Meeting a Mixed Helical Surface: A Nanobody Against a Bacterial STAS/SEC14 Domain

The surface to be covered is a patch of a bacterial STAS/SEC14 domain-containing protein, made mostly of helix and loop. Greasy side chains lie beside charged and polar ones, so a binder here has to be oily in some places and charged in others. The binder is a nanobody, a single antibody domain that reaches its target mainly through three loops, CDR1, CDR2 and CDR3. Every structure and every effect described here is a computed prediction, and none has been tested at the bench.

Target sequence: MNPEVSFDHPSRIITMRFVGTVNYDTLIGFMTHLLEHPEFNQEYDGICDTRDAVLELSYEDLIKFRAWLETRDRDGKSRGRWAIVADTNLNYATSRMWEGLSAGYYASLRVFKNEEDALAWLHARA
Starting nanobody, the first parent sequence: EVQLVESGGGLVQTGGSLRLSCTASGSISSFDLMGWYRQVPGTQYELVAGIFSGGYTFYEDSVKGRFTISRDNAKNTLYLQMNSLKPEDTGMYYCAGLSRRNRAISWGQGTQVTVSS

The two are predicted to dock like this:
Amino acid sequence: MNPEVSFDHPSRIITMRFVGTVNYDTLIGFMTHLLEHPEFNQEYDGICDTRDAVLELSYEDLIKFRAWLETRDRDGKSRGRWAIVADTNLNYATSRMWEGLSAGYYASLRVFKNEEDALAWLHARA
Amino acid sequence: EVQLVESGGGLVQTGGSLRLSCTASGSISSFDLMGWYRQVPGTQYELVAGIFSGGYTFYEDSVKGRFTISRDNAKNTLYLQMNSLKPEDTGMYYCAGLSRRNRAISWGQGTQVTVSS
């Protein structure tokens, strides 16, 4: 099942909705699709919604993911603020790990338990 | 299946300290993630602090700076040092571990922490 990606150009927000099991290979495929999307804009903020997914990503997977992102840094990827919505204990813990391991890559990244709080944060001043 | 047993809970006054221990029946290196959860009866479990196999730690905002999670692989024990305790820290504290191999979650039976004013 493929993740859904949408672009709200008036608000300058990218929404990525994960479904099903997300492991390293599917994460890389999804991120490649996003970064090569014709509407992708590195200045937009983003929401990664994991509520319909199960994140099966280890510490080692996320270390590899960080390194992979850095190889693509020439495109100025993810200069905005990114919110992760995670409402299960597993997804929340995994997302908090990524929050720490991604320090310095995003303008800011935060983890929320519901979409309302994530949107409020993205609409608040930086 | 690795079993987890918590200890170290009790009654303490506001401003006091407690150290929780979580001893595993097998190697804690078998977990990719271990953490401490707490629950006030009738509410959902709140993840308080976690530590990953690589040593990365994280904390809920409400305890950051007051609580410290750590582990001793030789003793197969996870710790939570809780300082500057507040009445709102009162609850049942659970140790949990996420298996590296099959992603199964092991839970302990909990230890009560009560902080009096």

Residues are numbered sequentially along each chain as shown, not by an antibody scheme. On the target, one helical stretch offers Y59, E60 and D61, and another runs from N89 through L90, Y92, A93, T94, R96 and M97 to L101. Loop residues V54 to S58 lie alongside. The starting nanobody has no reliably modelled placement on this surface, so its contacts cannot be described. In each variant below, the swaps are made on the parent sequence, the best design so far.

1. What happens when a CDR2 glycine gains a polar side chain, G54->N? Glycine has no side chain, and its role in the parent sequence is unknown because the placement is unreliable.
Prediction: affinity falls, and the parent sequence stays as it was. The variant has no dependable placement either, so contacts cannot explain the drop.

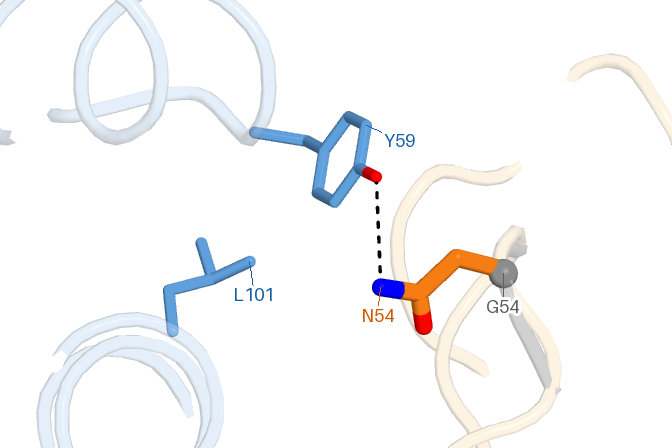
Binder swap G54->N with target residues Y59 and L101, the old binder laid onto the new pose; old side chain gray, new one orange, target residues blue. Only one of the repeated predictions is pictured each time, with dashes for its possible hydrogen bonds; the text counts only contacts that most of the models share.

2. Does one added hydroxyl matter in CDR2, in the swap F58->Y? Both side chains are aromatic, but tyrosine is more polar at its tip. What F58 touches in the parent sequence is not yet known.
Prediction: the swap is expected to reduce affinity, so F58 is kept. Again there is no reliable placement from which to read a cause.

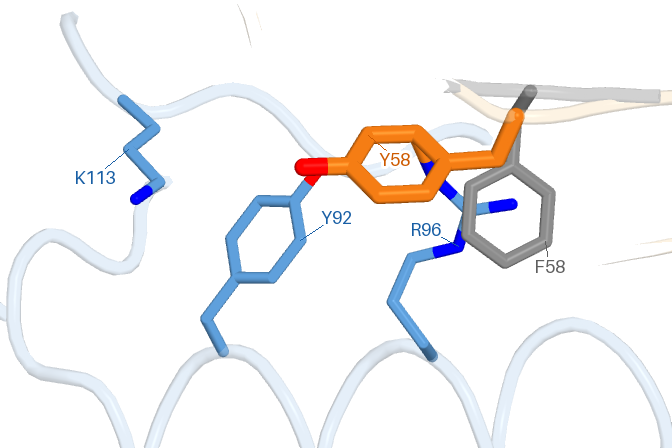
Binder swap F58->Y with target residues Y92, R96 and K113, the old binder laid onto the new pose.

3. What if all three loops change together, with L33->M in CDR1, G54->M in CDR2 and L98->Y in CDR3? Two swaps bring in flexible methionine and the third an aromatic ring. The old residues' contacts remain undefined.
Prediction: this variant is expected to bind more weakly, and none of its swaps is carried forward. With three changes and no trustworthy placement, the loss cannot be assigned to any one of them.

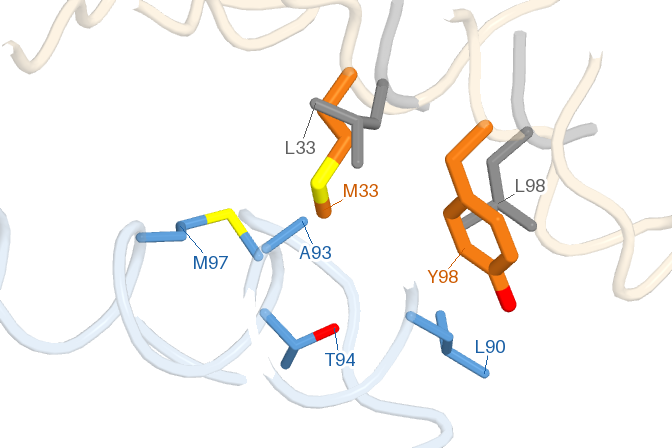
Binder swaps L98->Y and L33->M with target residues L90, A93, T94 and M97.

4. How does position 54 respond to a negative charge, G54->D? The target surface has both acidic and basic residues, so a new charge could meet either kind. The glycine's surroundings are still unresolved.
Prediction: the modelled interface deteriorates, and G54 stays. No dependable contact shows which neighbor, if any, the aspartate meets.

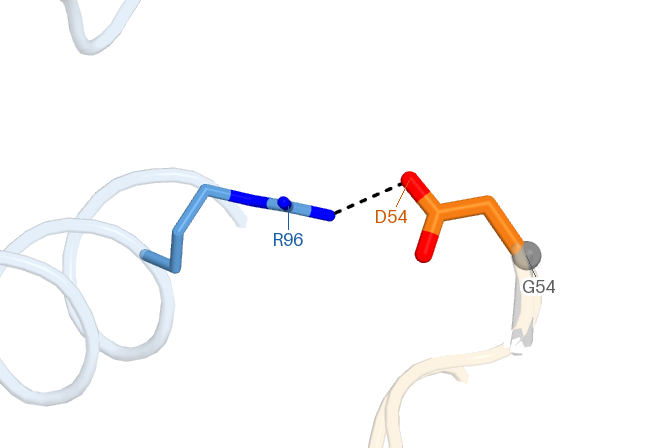
Binder swap G54->D with target residue R96, the old binder laid onto the new pose.

5. Can CDR2 take more aromatic bulk while CDR3 reverses a charge? The swaps are Y56->W and F58->Y in CDR2, and R103->E in CDR3. No contacts can be given for the three old residues.
Prediction: binding is weakened, and the parent sequence is unchanged. F58->Y also lowers predicted affinity on its own, but the shares of the other two swaps cannot be separated.

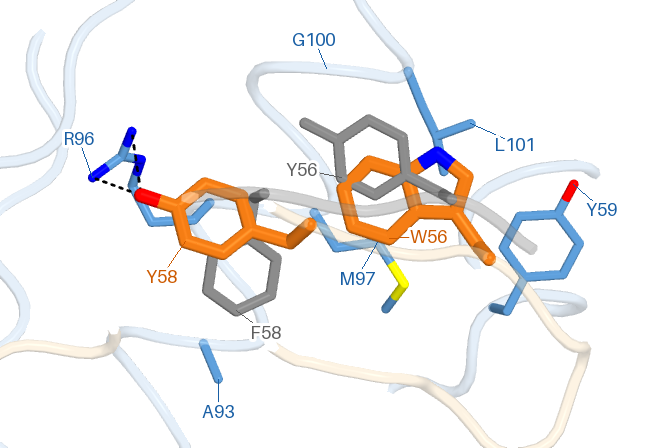
Binder swaps Y56->W and F58->Y with target residues Y59, A93, R96, M97, G100 and L101.

6. What does a large aromatic side chain do at position 54, G54->Y? It is the bulkiest replacement tried here so far, again for a glycine whose contacts are unknown.
Prediction: affinity falls, and the glycine remains. Polar, acidic and aromatic single swaps at this position all score below glycine, which may mean that any sizeable side chain is unwelcome, though no reliable contact confirms it.

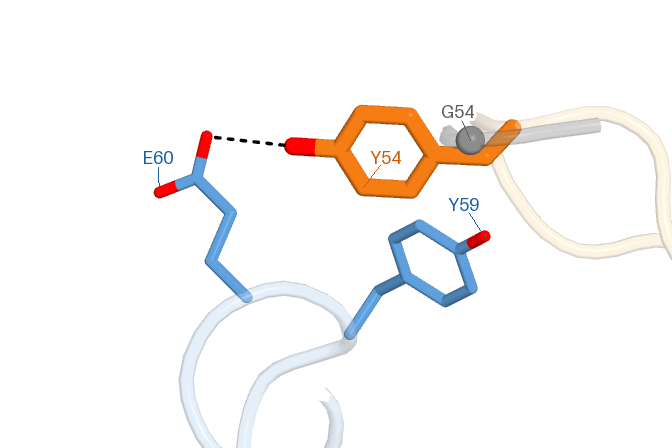
Binder swap G54->Y with target residues Y59 and E60.

7. What if a CDR3 arginine gives way to a greasy side chain, R100->L? Arginine is long and positively charged, while leucine is shorter and uncharged. The arginine's own contacts are not resolved.
Prediction: affinity rises sharply, and R100->L enters the parent sequence. The complex now has a dependable placement, with L100 resting against target T94 and M97. Leucine probably suits this spot because it can be buried beside M97 without hiding a charge from water.

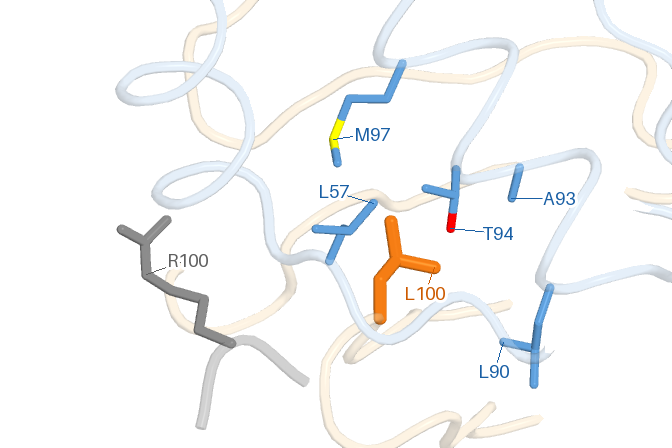
Binder swap R100->L with target residues L57, L90, A93, T94 and M97, the old binder laid onto the new pose.

8. What do L33->I in CDR1, S53->I in CDR2 and S99->Y in CDR3 do together? In the parent sequence, L33 leans on target A93, S53 only grazes target Y59, and S99 has no lasting contact.
Prediction: the modelled interface improves, and all three swaps are carried forward. I33 now reaches M97 as well as A93, and I53 nestles against Y59. Y99 still has no lasting contact, while the unchanged L98 now meets L90. The added greasy contact at 33 and 53 may help, but the gain belongs to the set, not to any one swap.

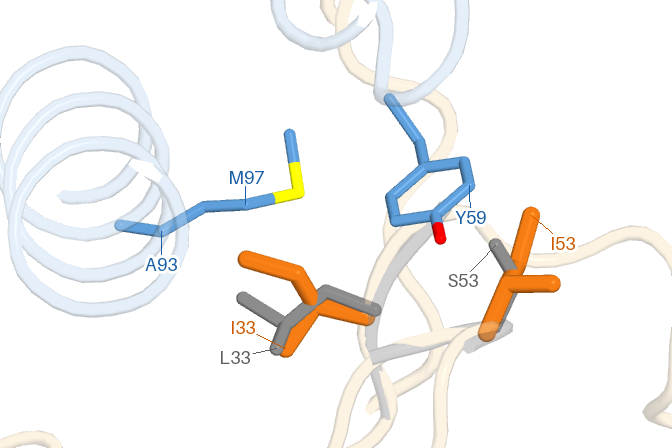
Binder swaps L33->I and S53->I with target residues Y59, A93 and M97.

9. Would a larger greasy side chain fill the CDR3 site better, L100->F? In the parent sequence, L100 sits against target T94 and M97.
Prediction: affinity drops steeply, and L100 stays. F100 keeps both contacts and adds L57, S58, L90 and A93. Elsewhere, W107 gains N89 and R103 gains a hydrogen bond to T21, but R103 loses its hydrogen bonds to N91 and to the backbone of L55, and R101 no longer rests on S58. The bigger ring probably disturbs its arginine neighbors, and touching more of the target does not make up for it.

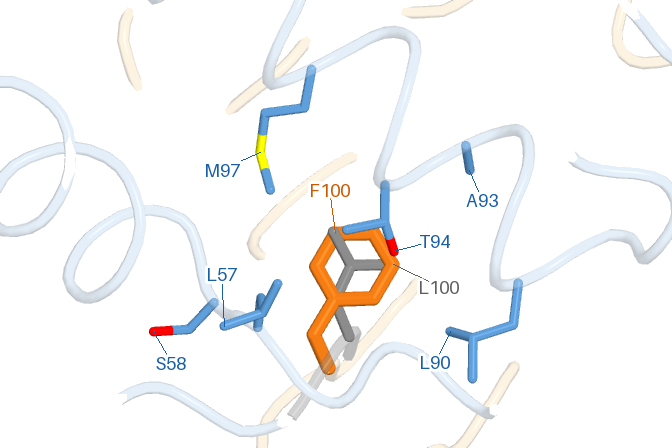
Binder swap L100->F with target residues L57, S58, L90, A93, T94 and M97.

10. Can aromatic changes in two loops be absorbed together: D32->W in CDR1, with Y56->F and F58->Y in CDR2? In the parent sequence, D32 touches target S58 and its side chain hydrogen-bonds to the backbone of target Y59. Y56 rests on G100, and F58 on R96.
Prediction: binding is greatly weakened, and all three old residues are retained. The variant has no reliable placement. Tryptophan lacks the carboxylate that D32 uses, which may contribute, but the swaps are not separated.

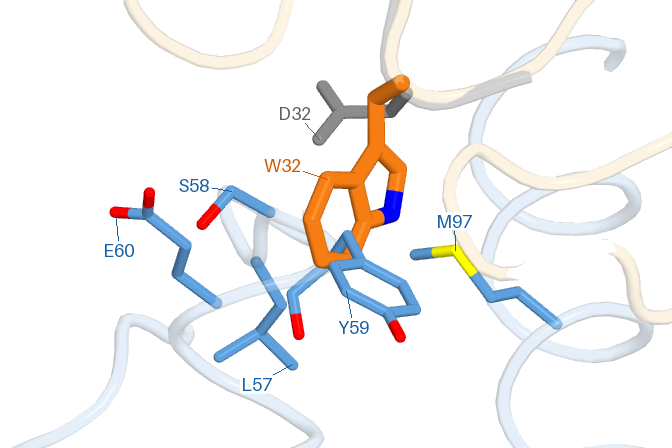
Binder swap D32->W with target residues L57, S58, Y59, E60 and M97, the variant laid onto the earlier design's pose.

11. What follows from Y59->P in CDR2 with L98->K and R103->S in CDR3? The backbone of binder Y59 hydrogen-bonds to target R96, and L98 rests on L90. R103 does more: it lies against V54, E56 and L90, and its side chain hydrogen-bonds to N91 and to the backbone of L55.
Prediction: a large loss of affinity is expected, and the parent sequence stands. No dependable placement survives. Serine is too short and too neutral to stand in for arginine, a plausible part of the loss, though the other swaps may matter as much.

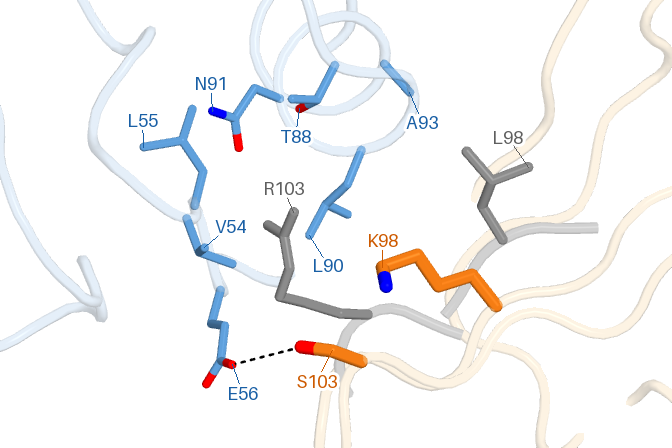
Binder swaps R103->S and L98->K with target residues V54, L55, E56, T88, L90, N91 and A93.

12. How much does exact shape matter at three greasy positions: F52->L in CDR2, with L98->V and I105->Y in CDR3? F52 contacts target Y59, M97 and L101, while L98 and I105 both lean on L90.
Prediction: affinity is essentially unchanged, and the parent sequence is kept. L52 holds all of F52's contacts and Y105 still meets L90, but V98 only brushes it. L100 gains A93, while framework residues Y37 and L47 lose N89 and Y92. Keeping greasy side chains at 52 and 98 probably preserves most of the fit.

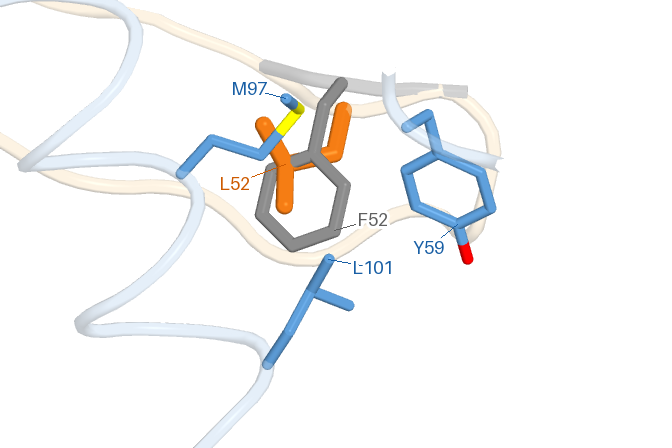
Binder swap F52->L with target residues Y59, M97 and L101.

13. Can CDR2 be trimmed along with a CDR3 side chain, through G54->P, F58->G and I105->V? G54 only skims target Y59, F58 rests on R96, and I105 on L90.
Prediction: no clear change in affinity, so the swaps are not adopted. P54 has no lasting contact, and G58 and V105 keep only faint ones. F52 loses Y59 and L101, and L47 loses A93. In return, I53 gains G100 and L101, and the backbone of Y45 hydrogen-bonds to N89. These gains may offset the losses.

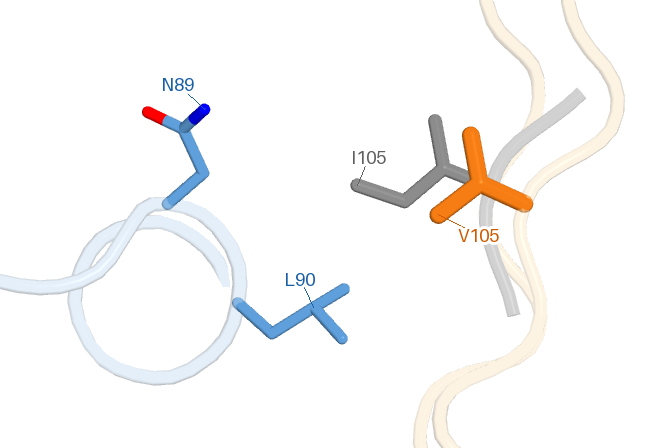
Binder swap I105->V with target residues N89 and L90.

14. What if I33->T in CDR1 is joined by L100->F and R101->K in CDR3? I33 contacts target A93 and M97, and L100 contacts T94 and M97. R101 touches and hydrogen-bonds to S58, and forms a salt bridge with D61.
Prediction: the variant is expected to reduce affinity, and the parent sequence is retained. T33 has no lasting contact, while F100 spreads over L57, A93, T94 and M97. K101 keeps the D61 salt bridge and touches S58 without the hydrogen bond. D32 loses S58 and the backbone of Y59, and F52 loses Y59. Threonine's smaller, more polar side chain may cost greasy contact, but L100->F is already unfavorable alone.

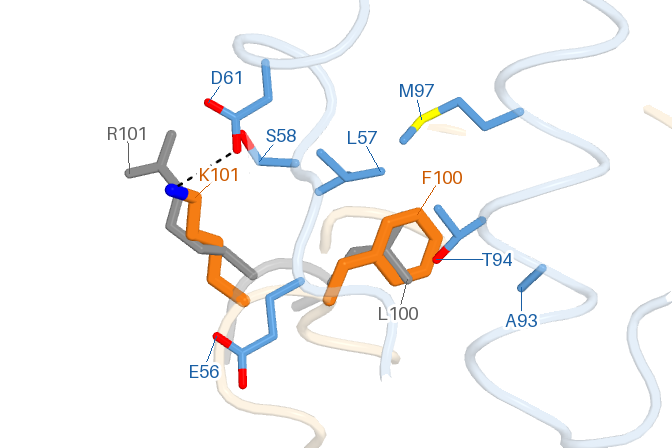
Binder swaps L100->F and R101->K with target residues E56, L57, S58, D61, A93, T94 and M97.

15. Is a longer, more flexible greasy side chain acceptable in CDR3, L98->M? L98 rests on target L90.
Prediction: affinity stays about level, and leucine is kept. M98 still meets L90 and also reaches A93. Both side chains are greasy and of similar size, which probably explains the small effect.

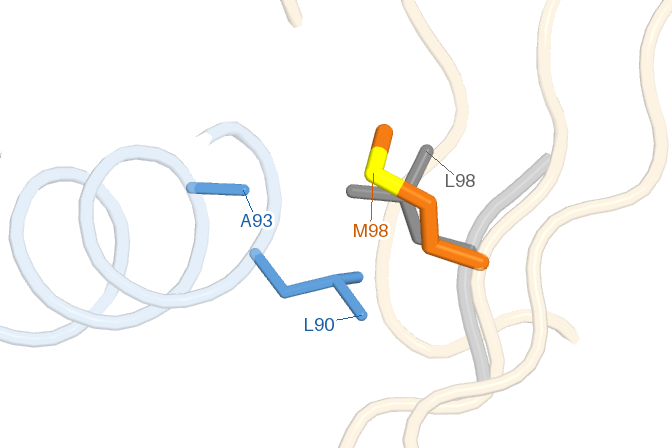
Binder swap L98->M with target residues L90 and A93.

16. Can position 100 use a ring that also carries a hydroxyl? L100->Y comes with L98->I and A104->S, all in CDR3. L100 contacts target T94 and M97, L98 contacts L90, and A104 has no lasting contact.
Prediction: the modelled interface deteriorates badly, and the parent sequence is unchanged. Y100 touches L57, S58, L90, T94 and M97, and its side chain hydrogen-bonds to T94's side chain and backbone. I98 keeps L90, and S104 finds nothing. R103 gains a salt bridge with E56, and I105 and W107 gain N89, but R101 loses both S58 and its salt bridge with D61. Losing that charge pairing may outweigh the gains.

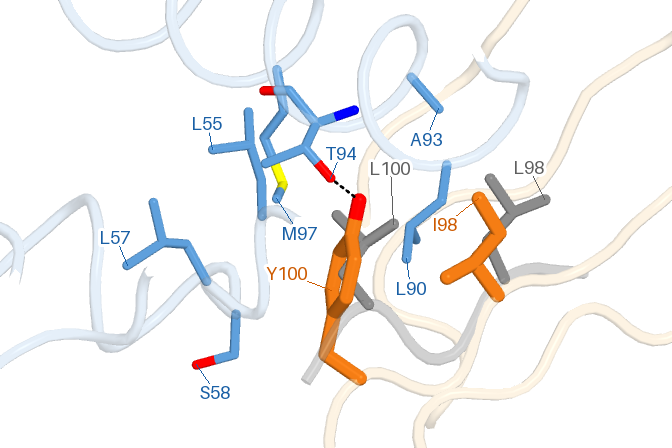
Binder swaps L100->Y and L98->I with target residues L55, L57, S58, L90, A93, T94 and M97.

17. What do D32->G in CDR1, I53->L in CDR2 and L100->E in CDR3 do together? D32 touches S58 and hydrogen-bonds through its side chain to the backbone of target Y59. I53 rests on that same Y59, and L100 on T94 and M97.
Prediction: affinity falls heavily, and none of the swaps is kept. The variant has no reliable placement. Glutamate would put a negative charge where leucine makes greasy contact, a likely contributor, though the three effects cannot be separated.

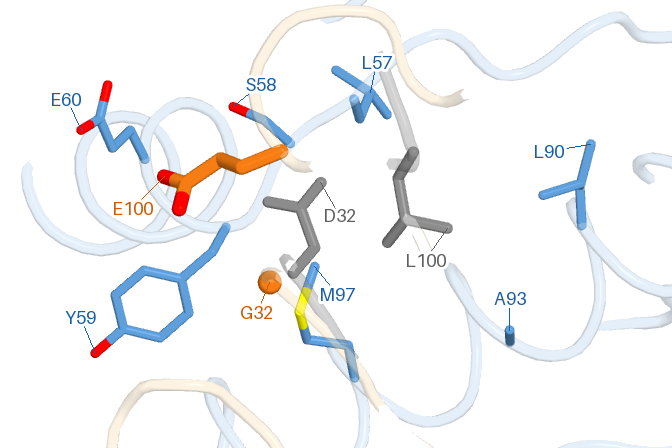
Binder swaps L100->E and D32->G with target residues L57, S58, Y59, E60, L90, A93 and M97, the variant laid onto the earlier design's pose.

The best design overall is therefore the parent sequence left after the last variant. It carries R100->L, L33->I, S53->I and S99->Y, and its predicted affinity is far above that of the starting nanobody.

Final sequence: EVQLVESGGGLVQTGGSLRLSCTASGSISSFDIMGWYRQVPGTQYELVAGIFIGGYTFYEDSVKGRFTISRDNAKNTLYLQMNSLKPEDTGMYYCAGLYLRNRAISWGQGTQVTVSS

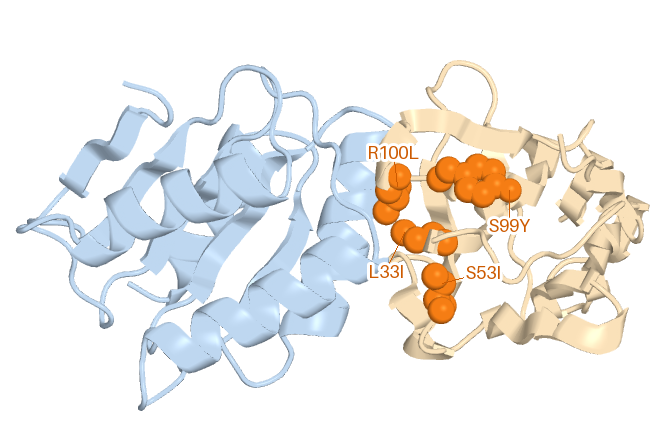
The whole final complex, with the target pale blue, the binder pale orange, and side chains that differ from the start shown as orange spheres.

What does this target want from a binder? The predictions favor a greasy center with charged and polar contacts around it. At position 100, they favor leucine, which meets T94 and M97. Arginine and phenylalanine both score far lower in direct comparisons, and the variants with tyrosine or glutamate also lose, though in company. More contact at this site is not a reliable guide to better binding.

Greasy side chains also suit 33, 52, 53, 98 and 105, facing A93, M97, L101, Y59 and L90. Isoleucine at 33 and 53 is favored only as part of a set. Position 98 takes methionine with little change, and 52 and 105 look tolerant in mixed variants.

Around this center, the predictions favor keeping D32 for S58 and the backbone of Y59, R101 for S58 and D61, and R103 for the loop from V54 to E56 and for N91. Each was changed only alongside other swaps, so its own weight is uncertain. Framework residues E60 and D61 of the binder form salt bridges with target R96 and R110, and were never varied.

In CDR2, it seems wise to keep glycine at 54, where asparagine, aspartate and tyrosine each lower predicted affinity, and phenylalanine at 58 rather than tyrosine. Above all, the predictions advise against a charge or a bulky ring at position 100, and against trading away the arginine contacts for extra surface.